User: The target is a bacterial DUF7660 domain-containing protein.

Target sequence: MDLHEQINLVDSNKKLAEFVEALQNDLLSNPEDWENTRLDLFLEAMAAWVHSMENVYKNTGGEFPNQPSWKMIADILYAAKGYE

Starting antibody Fv, each chain numbered sequentially: VH: EVQLVESGGGLVQPGGSLRLSCAASGFKLIDKLMNWVRQAPGKGLEWVGEIQRVATFVTTHYAESVKGRFTISRDDSKNSLYLQMNSLKTEDTAVYYCARVAVFNKSGDNSLNSKNPWGQGTTVTVSS VL: DIVMTQTPLSLSVTPGQPASISCKSSQSLLDSRGHTLLNWVLQKPGQSPQRLIYEASNRDSGVPDRFSGSGSGTDFTLKISRVEAEDVGVYYCMQLLNLATFGQGTKLEIK

Computed backbone of the complex, before any changes:
């Protein structure tokens, strides 16, 4: 299952853990697809996304939630792969 | 091995429409920040717009000069990027390039690969 | 919109001599993470553009070390320590802080 399909299933800690494992396997198998392969770049991209994501929610899908969800955490981790 | 090839340029009258294509090979477009840039005859480079999928979100942005008239889209099954141009004006006459993240993204290293350049361009002429 | 202003717009250089191109932005290009979002791009005659410098000062892979970028905030410089015939083309600075904007370009010629 592709990461962009699997992420929509993340609604629990177990599903989040499975998604993180899939993300790791994607890095190991397809490093050329990743913009942020070093840990410092990954964390930097993650922070940039978290700073921006409220505006992205407003511009694309509606309200920014008051509390994080399991899917929001998966979105943050997935964004860190390639966000700039 | 990594290539971007633009197509679909041509001669069109003012008010007309044209759809440009950009076929990617040697990498997958799905999560990349992709851009359109144009260059009018004898002029400099002008950014036209961008599309990116970040996590479950797809975002597009456009230069003010084309906003409302141009639409960027992609077809991940064909690994292709598109620029739909409507209500064309003579000032839209240019060579149009597609470019991968490596040209326009900021990176803390060179993970964007210097061999992932721009395409060769496709010419759009808007003339009566 | 961030305006990018390059000087000079045209430069004619004797081979082996240095060249310097200035780029000014209408606002600081430092992002919230501490990165300076300024690139230098070269378009050689008859070719598509290619990136030379990213984050103001970092050379792309395969770019000769005679090219150097410097500057911060709003003032940036591209230097070529010894111009060669293959360096002919149009040089653009480009900001990436808010969408993207190119400078007007600087045409480098050999005299």
């Amino acid at each position: 299952m592709d990461l962009h399909e699997q992420i929509n299933l993340v609604d629990s800690n177990k599903k989040l853990a499975e998604f993180v494992e899939a993300l790791q396997n994607d890095l190991l198998s397809n490093p050329e697809d990743w913009e942020n392969t070093r840990l410092d770049l990954f964390l930097e991209a993650m922070a940039a996304w978290v700073h921006s994501m409220e505006n992205v929610y407003k511009n694309t899908g509606g309200e920014f939630p008051n509390q994080p969800s399991w899917k929001m955490i998966a979105d943050i981790l997935y964004a860190a792969k390639g966000y700039e | 091995e990594v290539q971007l090839v633009e197509s679909g340029g041509g001669l069109v009258q003012p008010g007309g429409s044209l759809r440009l294509s950009c076929a990617a090979s040697g990498f997958k477009l799905i999560d990349k920040l992709m851009n359109w840039v144009r260059q009018a005859p004898g002029k400099g480079l002008e950014w036209v717009g961008e599309i990116q999928r970040v996590a479950t979100f797809v975002t597009t942005h456009y230069a003010e000069s084309v906003k409302g008239r141009f639409t960027i889209s992609r077809d991940d099954s064909k690994n292709s990027l598109y620029l739909q141009m409507n209500s064309l004006k003579t000032e839209d006459t240019a060579v149009y390039y597609c470019a991968r993240v490596a040209v326009f993204n900021k990176s803390g290293d060179n993970s964007l690969n210097s061999k992932n350049p721009w395409g060769q361009g496709t010419t759009v002429t808007v003339s009566s | 919109d961030i305006v990018m202003t390059q000087t000079p717009l045209s430069l004619s250089v004797t081979p082996g001599q240095p060249a310097s191109i200035s780029c000014k932005s209408s606002q600081s290009l430092l992002d919230s993470r501490g990165h300076t979002l300024l690139n230098w791009v070269l378009q050689k005659p008859g070719q598509s553009p290619q990136r030379l410098i990213y984050e103001a000062s970092n050379r792309d892979s395969g770019v000769p070390d005679r090219f150097s970028g410097s500057g911060s905030g709003t003032d940036f410089t591209l230097k070529i320590s010894r111009v060669e015939a293959e360096d002919v083309g149009v040089y653009y600075c480009m900001q990436l802080l808010n969408l993207a904007t190119f400078g007007q370009g600087t045409k480098l010629e050999i005299k």

Advisor: All structures and binding outcomes here are computed predictions, not measurements.

User: I'm curious whether heavy Thr56Ser holds the target more firmly than the starting design does.

Advisor: Yes, more firmly in the prediction, and it becomes the parent, the design that substitutions build on. In CDR-H2, Thr56 hydrogen-bonds to target Lys71 and Asp75 and touches Ile7. Serine gives up Ile7, keeps those bonds and also bonds to Asp75 through its own backbone. Dropping the methyl group may let the loop settle better.

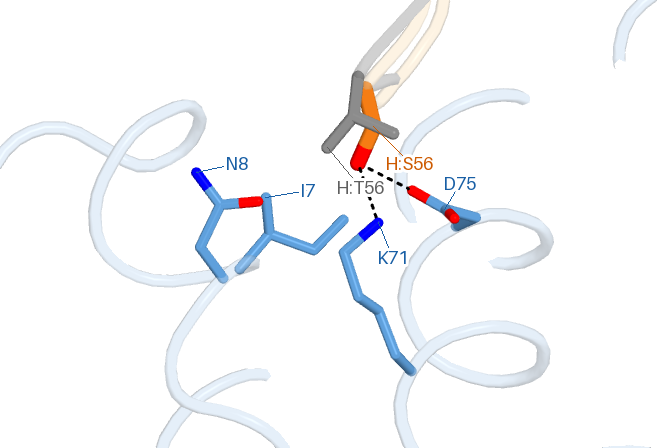
Heavy Thr56Ser, old side chain gray and new orange, with target Ile7, Lys71 and Asp75 in blue. These views use one predicted model apiece and draw its polar contacts as dashes; the discussion ignores those that don't recur across predictions.

User: Does heavy Ala102Lys leave affinity intact?

Advisor: Yes, predicted affinity is about the same, so the parent stays. In CDR-H3, Ala102 only grazes target Glu84, while lysine forms a salt bridge with it. Light His35 loses its hydrogen bond to target Glu44, possibly offsetting the gain.

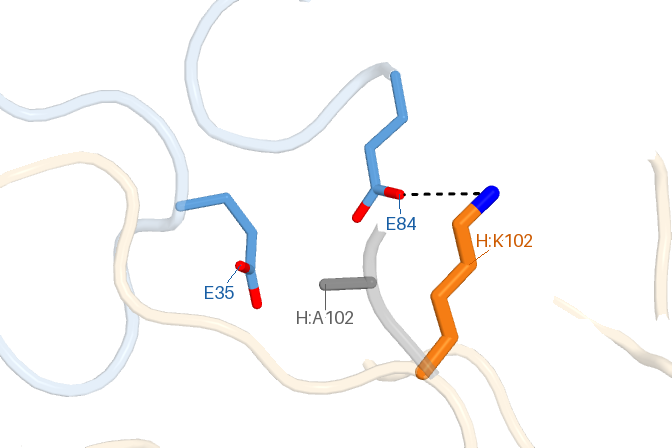
Heavy Ala102Lys with target Glu35 and Glu84.

User: Heavy Lys106Asn: good idea or bad idea for binding?

Advisor: Neither, really. Predicted binding holds steady, and the parent is kept. In CDR-H3, Lys106 lies against target Leu41 and Glu84. Asparagine keeps Leu41 but trades Glu84 for contact with Glu35 and a hydrogen bond to Asn36, apparently an even exchange.

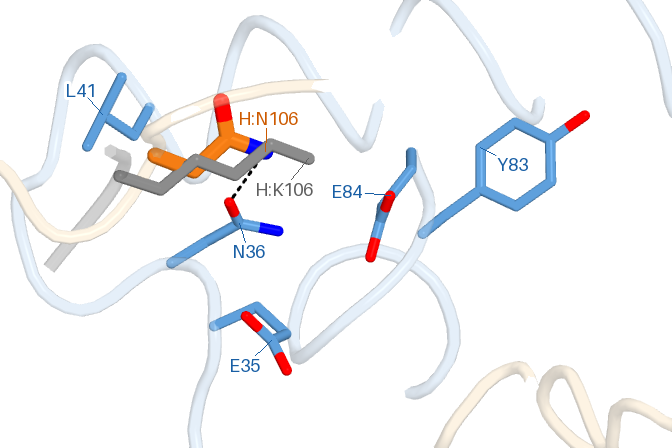
Heavy Lys106Asn with target Glu35, Asn36, Leu41 and Glu84.

User: What consequence do heavy Val103Lys, Lys106Asn and Asp109Pro together have for binding?

Advisor: Predicted binding becomes far stronger, making this the parent. Lys103 keeps valine's backbone hydrogen bond to target Glu84 and adds packing there, bringing positive charge near an acid. Asn106 makes its earlier contacts plus a backbone bond to target Glu35. Position 109 has no lasting contact before or after. Heavy Ser107 and Asn113 gain contacts with target Trp34 and Glu35 respectively, suggesting that CDR-H3 fits better overall. This design alone cannot apportion the credit.

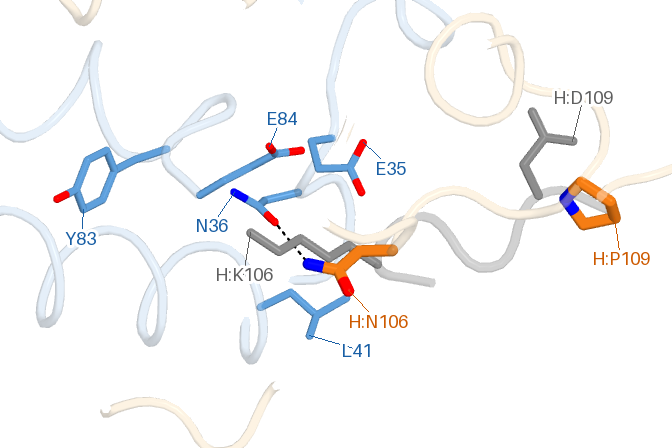
Heavy Lys106Asn and Asp109Pro with target Glu35, Asn36, Leu41 and Glu84.

User: Should I prioritize heavy Val54Trp when choosing which binders to make?

Advisor: No, deprioritize it; predicted binding falls. In CDR-H2, Val54 nestles against target Trp49, Ala79 and Tyr83. Tryptophan loses Ala79 and reaches Gly82 and Glu84 instead. Its ring is probably too bulky to sit where valine does, and valine stays.

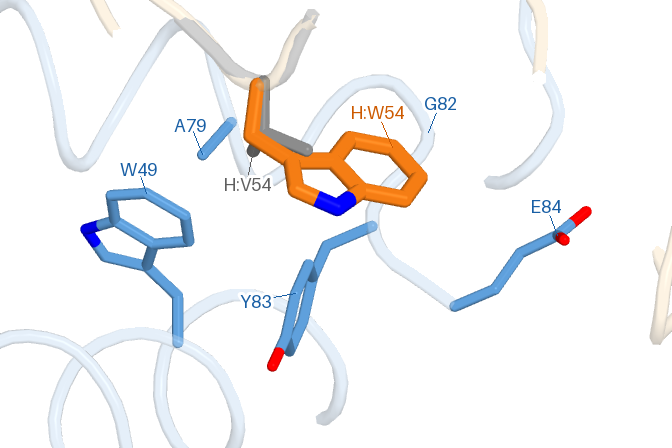
Heavy Val54Trp with target Trp49, Ala79, Gly82, Tyr83 and Glu84.

User: Does going back with heavy Ser56Thr hold the target more firmly than the parent does?

Advisor: No, less firmly as modelled, so serine stays. Threonine keeps the hydrogen bonds to target Lys71 and Asp75 and adds packing on both and on Ile7. However, heavy Ala55 loses target Ala79, heavy Phe57 loses target Thr60, and light Arg33 loses its salt bridge to target Glu44. The methyl group may nudge the binder out of position.

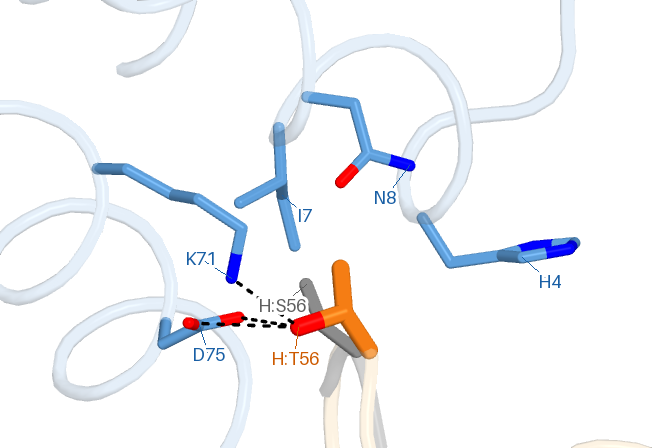
Heavy Ser56Thr with target Ile7, Lys71 and Asp75.

User: Do heavy Phe104Tyr, heavy Asn113Lys and light Arg33Asn together leave affinity intact?

Advisor: No, predicted affinity drops, and none is kept. In CDR-H3, Phe104 rests on target Glu84, and Asn113 hydrogen-bonds to target Glu35 and the Trp34 backbone; neither replacement holds a stable contact. In CDR-L1, asparagine reduces Arg33's salt bridge with target Glu44 to a hydrogen bond and packing, and loses target Ala48. Any of these losses could contribute.

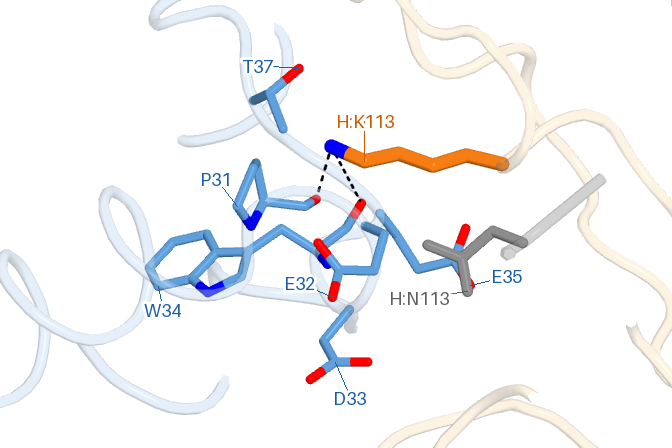
Heavy Asn113Lys with target Glu32, Asp33, Trp34 and Glu35.

User: Heavy Ala102Lys on the present parent: good idea or bad?

Advisor: Good idea; predicted affinity rises, and this becomes the parent. Where alanine just brushes target Glu84, lysine now forms salt bridges with both Glu35 and Glu84. Heavy Asn113 gains a backbone bond to target Glu32, though it and heavy Ser107 give up some contact with target Glu35. The same substitution was neutral earlier, so the intervening CDR-H3 changes may position lysine to reach both acids.

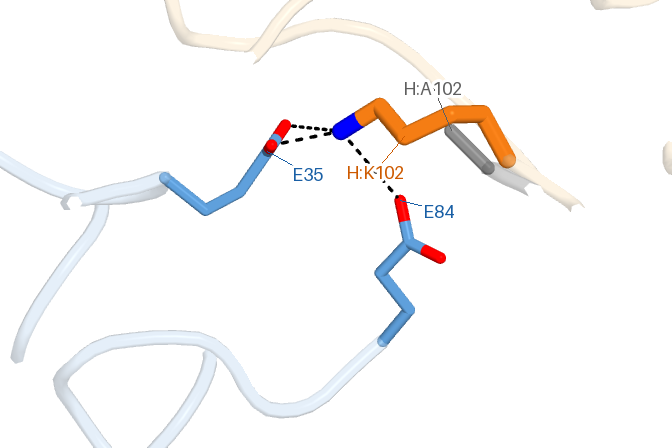
Heavy Ala102Lys with target Glu35 and Glu84.

User: What consequence does heavy Asp31Asn have for binding?

Advisor: Essentially none in the prediction, so the parent stays. In CDR-H1, Asp31 sits near the similarly charged target Asp33. Asparagine removes that pairing and hydrogen-bonds to target Tyr78. Both look helpful, and the contacts do not explain the lack of gain.

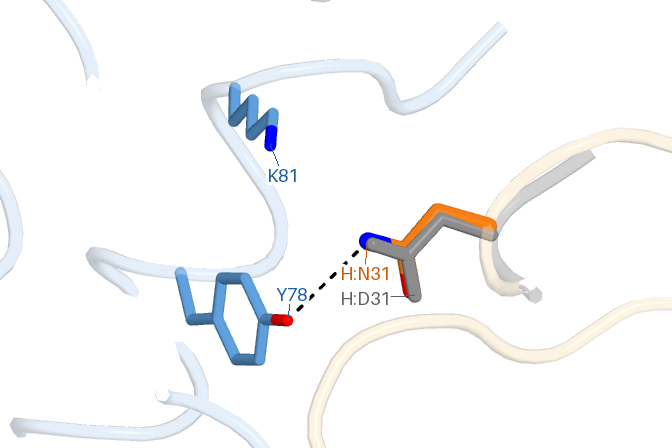
Heavy Asp31Asn with target Tyr78 and Lys81.

User: Should I prioritize a design with heavy Phe57Arg, Val58Leu and Lys103Asn?

Advisor: No, keep the parent; predicted binding falls sharply. In CDR-H2, Phe57 covers target Trp49, Val56, Tyr57, Thr60 and Asp75, and arginine loses Trp49 and Asp75. Heavy Val54 also loses target Tyr83. Heavy position 58 only skims target Thr60 either way. Asn103 still bonds to target Glu84 but lacks lysine's charge. Placing a charge on a largely hydrophobic patch and removing one near an acid may both hurt.

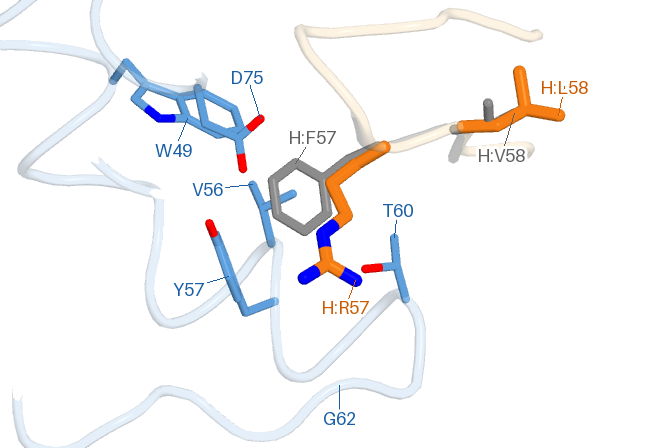
Heavy Phe57Arg and Val58Leu with target Trp49, Val56, Tyr57, Thr60 and Asp75.

User: I wonder whether heavy Phe57Leu alone binds the target more firmly than the parent.

Advisor: No, it is predicted to bind less firmly, so phenylalanine stays. Leucine retains target Trp49, Val56 and Tyr57 but misses Thr60 and Asp75, and heavy Ser56 loses its bond to target Lys71. Hydrophobicity alone seems insufficient without the ring's breadth.

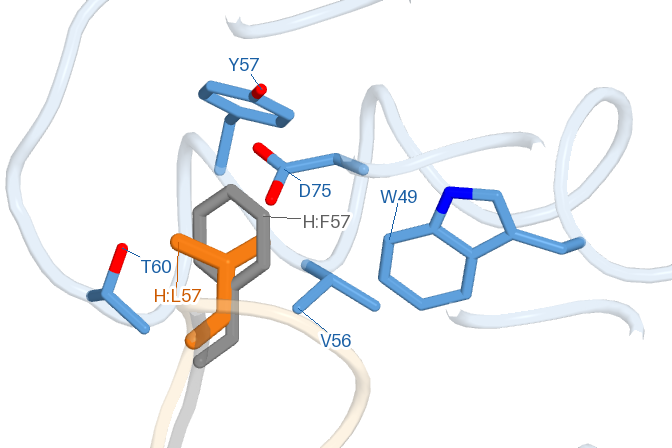
Heavy Phe57Leu with target Trp49, Val56, Tyr57, Thr60 and Asp75.

User: Is affinity intact after heavy Lys32Tyr, Lys102Asn and Phe104Asn?

Advisor: No, computed affinity drops steeply, and the parent stands. In CDR-H1, tyrosine replaces Lys32's salt bridge to target Asp33 with a hydrogen bond. Asn102 loses the bridges to target Glu35 and Glu84, while Asn104 hardly reaches the target, giving up phenylalanine's packing and backbone bond at Glu84. Heavy Lys103 and Asn106 lose hydrogen bonds too. Removing positive charge opposite this acidic surface is a plausible cause, though no substitution is isolated.

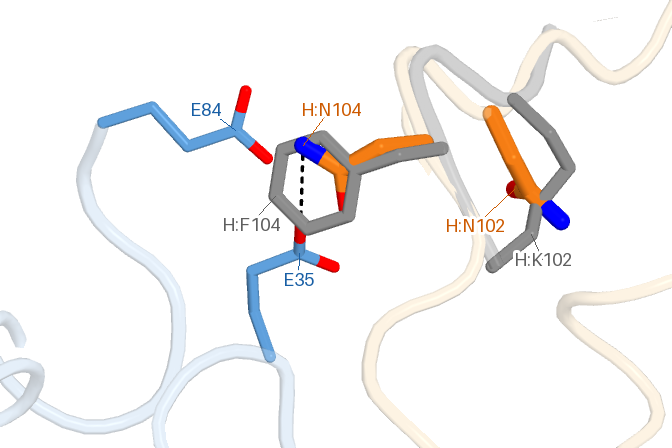
Heavy Phe104Asn and Lys102Asn with target Glu35 and Glu84, the old binder overlaid on the new pose.

User: Heavy Lys103Val: good or bad for binding?

Advisor: Bad; predicted binding drops a long way, so lysine stays. Lys103 lies against target Glu84 and bonds to it through its own backbone, whereas valine keeps no consistent contact. Heavy Asn106 and Asn113 also lose hydrogen bonds to target Glu35. This reversal isolates Lys103 as important in the parent, perhaps because it anchors the loop.

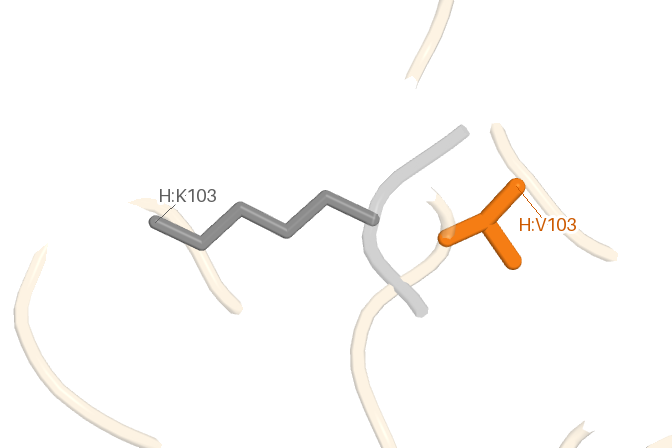
Heavy Lys103Val, the old binder overlaid on the new pose, with no target residue near enough to draw.

User: What does heavy Asp31Tyr do to binding?

Advisor: Modelled binding becomes weaker, and aspartate stays. Tyrosine removes the like-charge pairing with target Asp33 and both touches and hydrogen-bonds to target Tyr78. But heavy Lys32 loses its salt bridge to target Asp33. Since asparagine is tolerated here, tyrosine's bulk is a likelier cause than the lost charge.

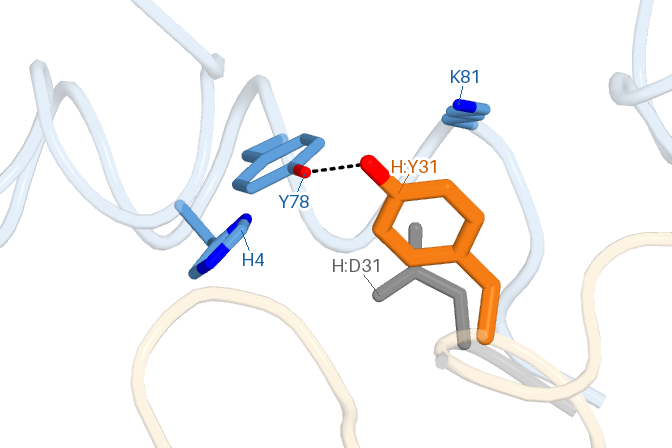
Heavy Asp31Tyr with target His4, Tyr78 and Lys81.

User: Should light Arg33His be a priority?

Advisor: No, keep arginine; predicted binding falls. Arg33 forms a salt bridge with target Glu44, touches Ala48 and hydrogen-bonds to the Glu84 backbone. Histidine, shorter and mostly neutral, merely rests against Glu44. Heavy Arg100 gains a bridge to target Glu35, but heavy Lys102 loses its bridge to target Glu84. Arginine's reach and charge probably both matter.

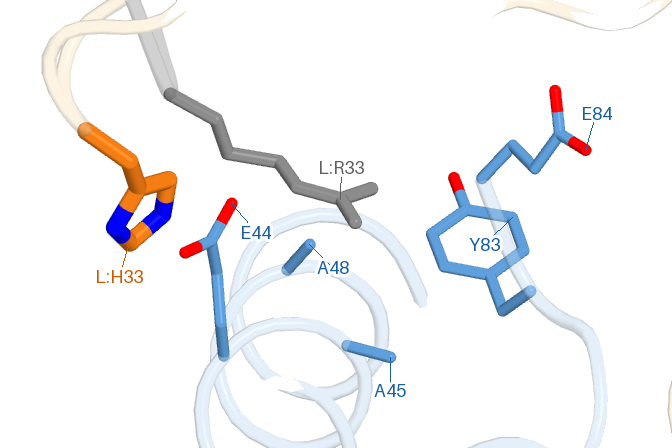
Light Arg33His with target Glu44, Ala48 and Glu84.

User: Does light His35Phe leave the target more firmly bound than the parent does?

Advisor: No, far less firmly in the prediction, so histidine stays. In CDR-L1, His35 scarcely meets target Glu44, while phenylalanine presses against it. Heavy Lys102 loses its bridge to target Glu84 and heavy Asn106 its backbone bond to target Glu35, although heavy Arg100 and Asn113 gain polar contacts. A nonpolar ring may suit this acidic spot poorly, but the contacts do not fully explain so large a drop.

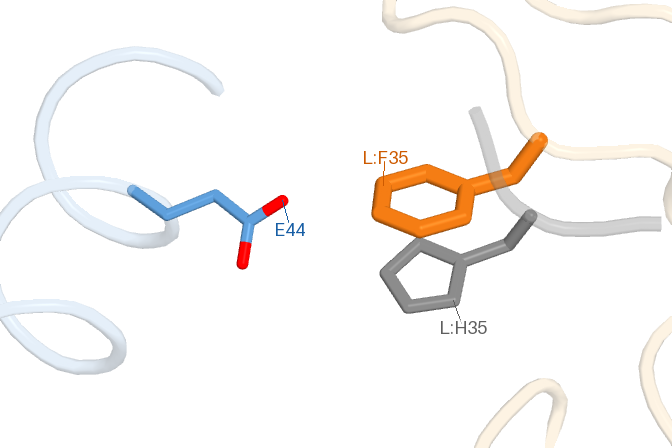
Light His35Phe with target Glu44.

User: Which design is best overall?

Advisor: The one carrying heavy Thr56Ser, Ala102Lys, Val103Lys, Lys106Asn and Asp109Pro. It is predicted to bind far better than the start, with a confidently modelled interface.

Its sequence: VH: EVQLVESGGGLVQPGGSLRLSCAASGFKLIDKLMNWVRQAPGKGLEWVGEIQRVASFVTTHYAESVKGRFTISRDDSKNSLYLQMNSLKTEDTAVYYCARVKKFNNSGPNSLNSKNPWGQGTTVTVSS VL: DIVMTQTPLSLSVTPGQPASISCKSSQSLLDSRGHTLLNWVLQKPGQSPQRLIYEASNRDSGVPDRFSGSGSGTDFTLKISRVEAEDVGVYYCMQLLNLATFGQGTKLEIK

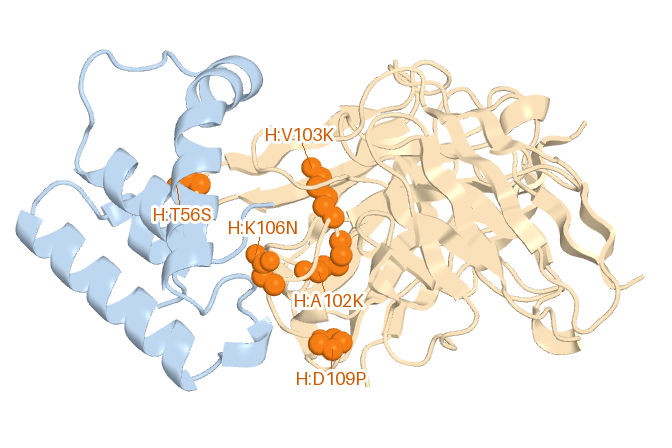
The whole final complex, target pale blue and binder pale orange, with side chains that differ from the start as orange spheres.

User: What does this target want from a binder?

Advisor: The predictions favor positive charge facing its acids: heavy Lys102 and Lys103 around target Glu35 and Glu84, and light Arg33 at target Glu44. Heavy Lys32, Phe104, Asn106 and Asn113 add supporting contacts, though none shows a benefit in isolation. In CDR-H2, they favor a close fit: compact hydrophobic Val54 and aromatic Phe57 around target Trp49, and small polar Ser56 at target Lys71 and Asp75.

They argue against removing those positive charges, adding bulk at heavy 31, 54 or 56, giving up the ring at heavy 57, or placing phenylalanine at light 35. A new contact is not enough to raise predicted affinity, especially when neighboring residues lose theirs.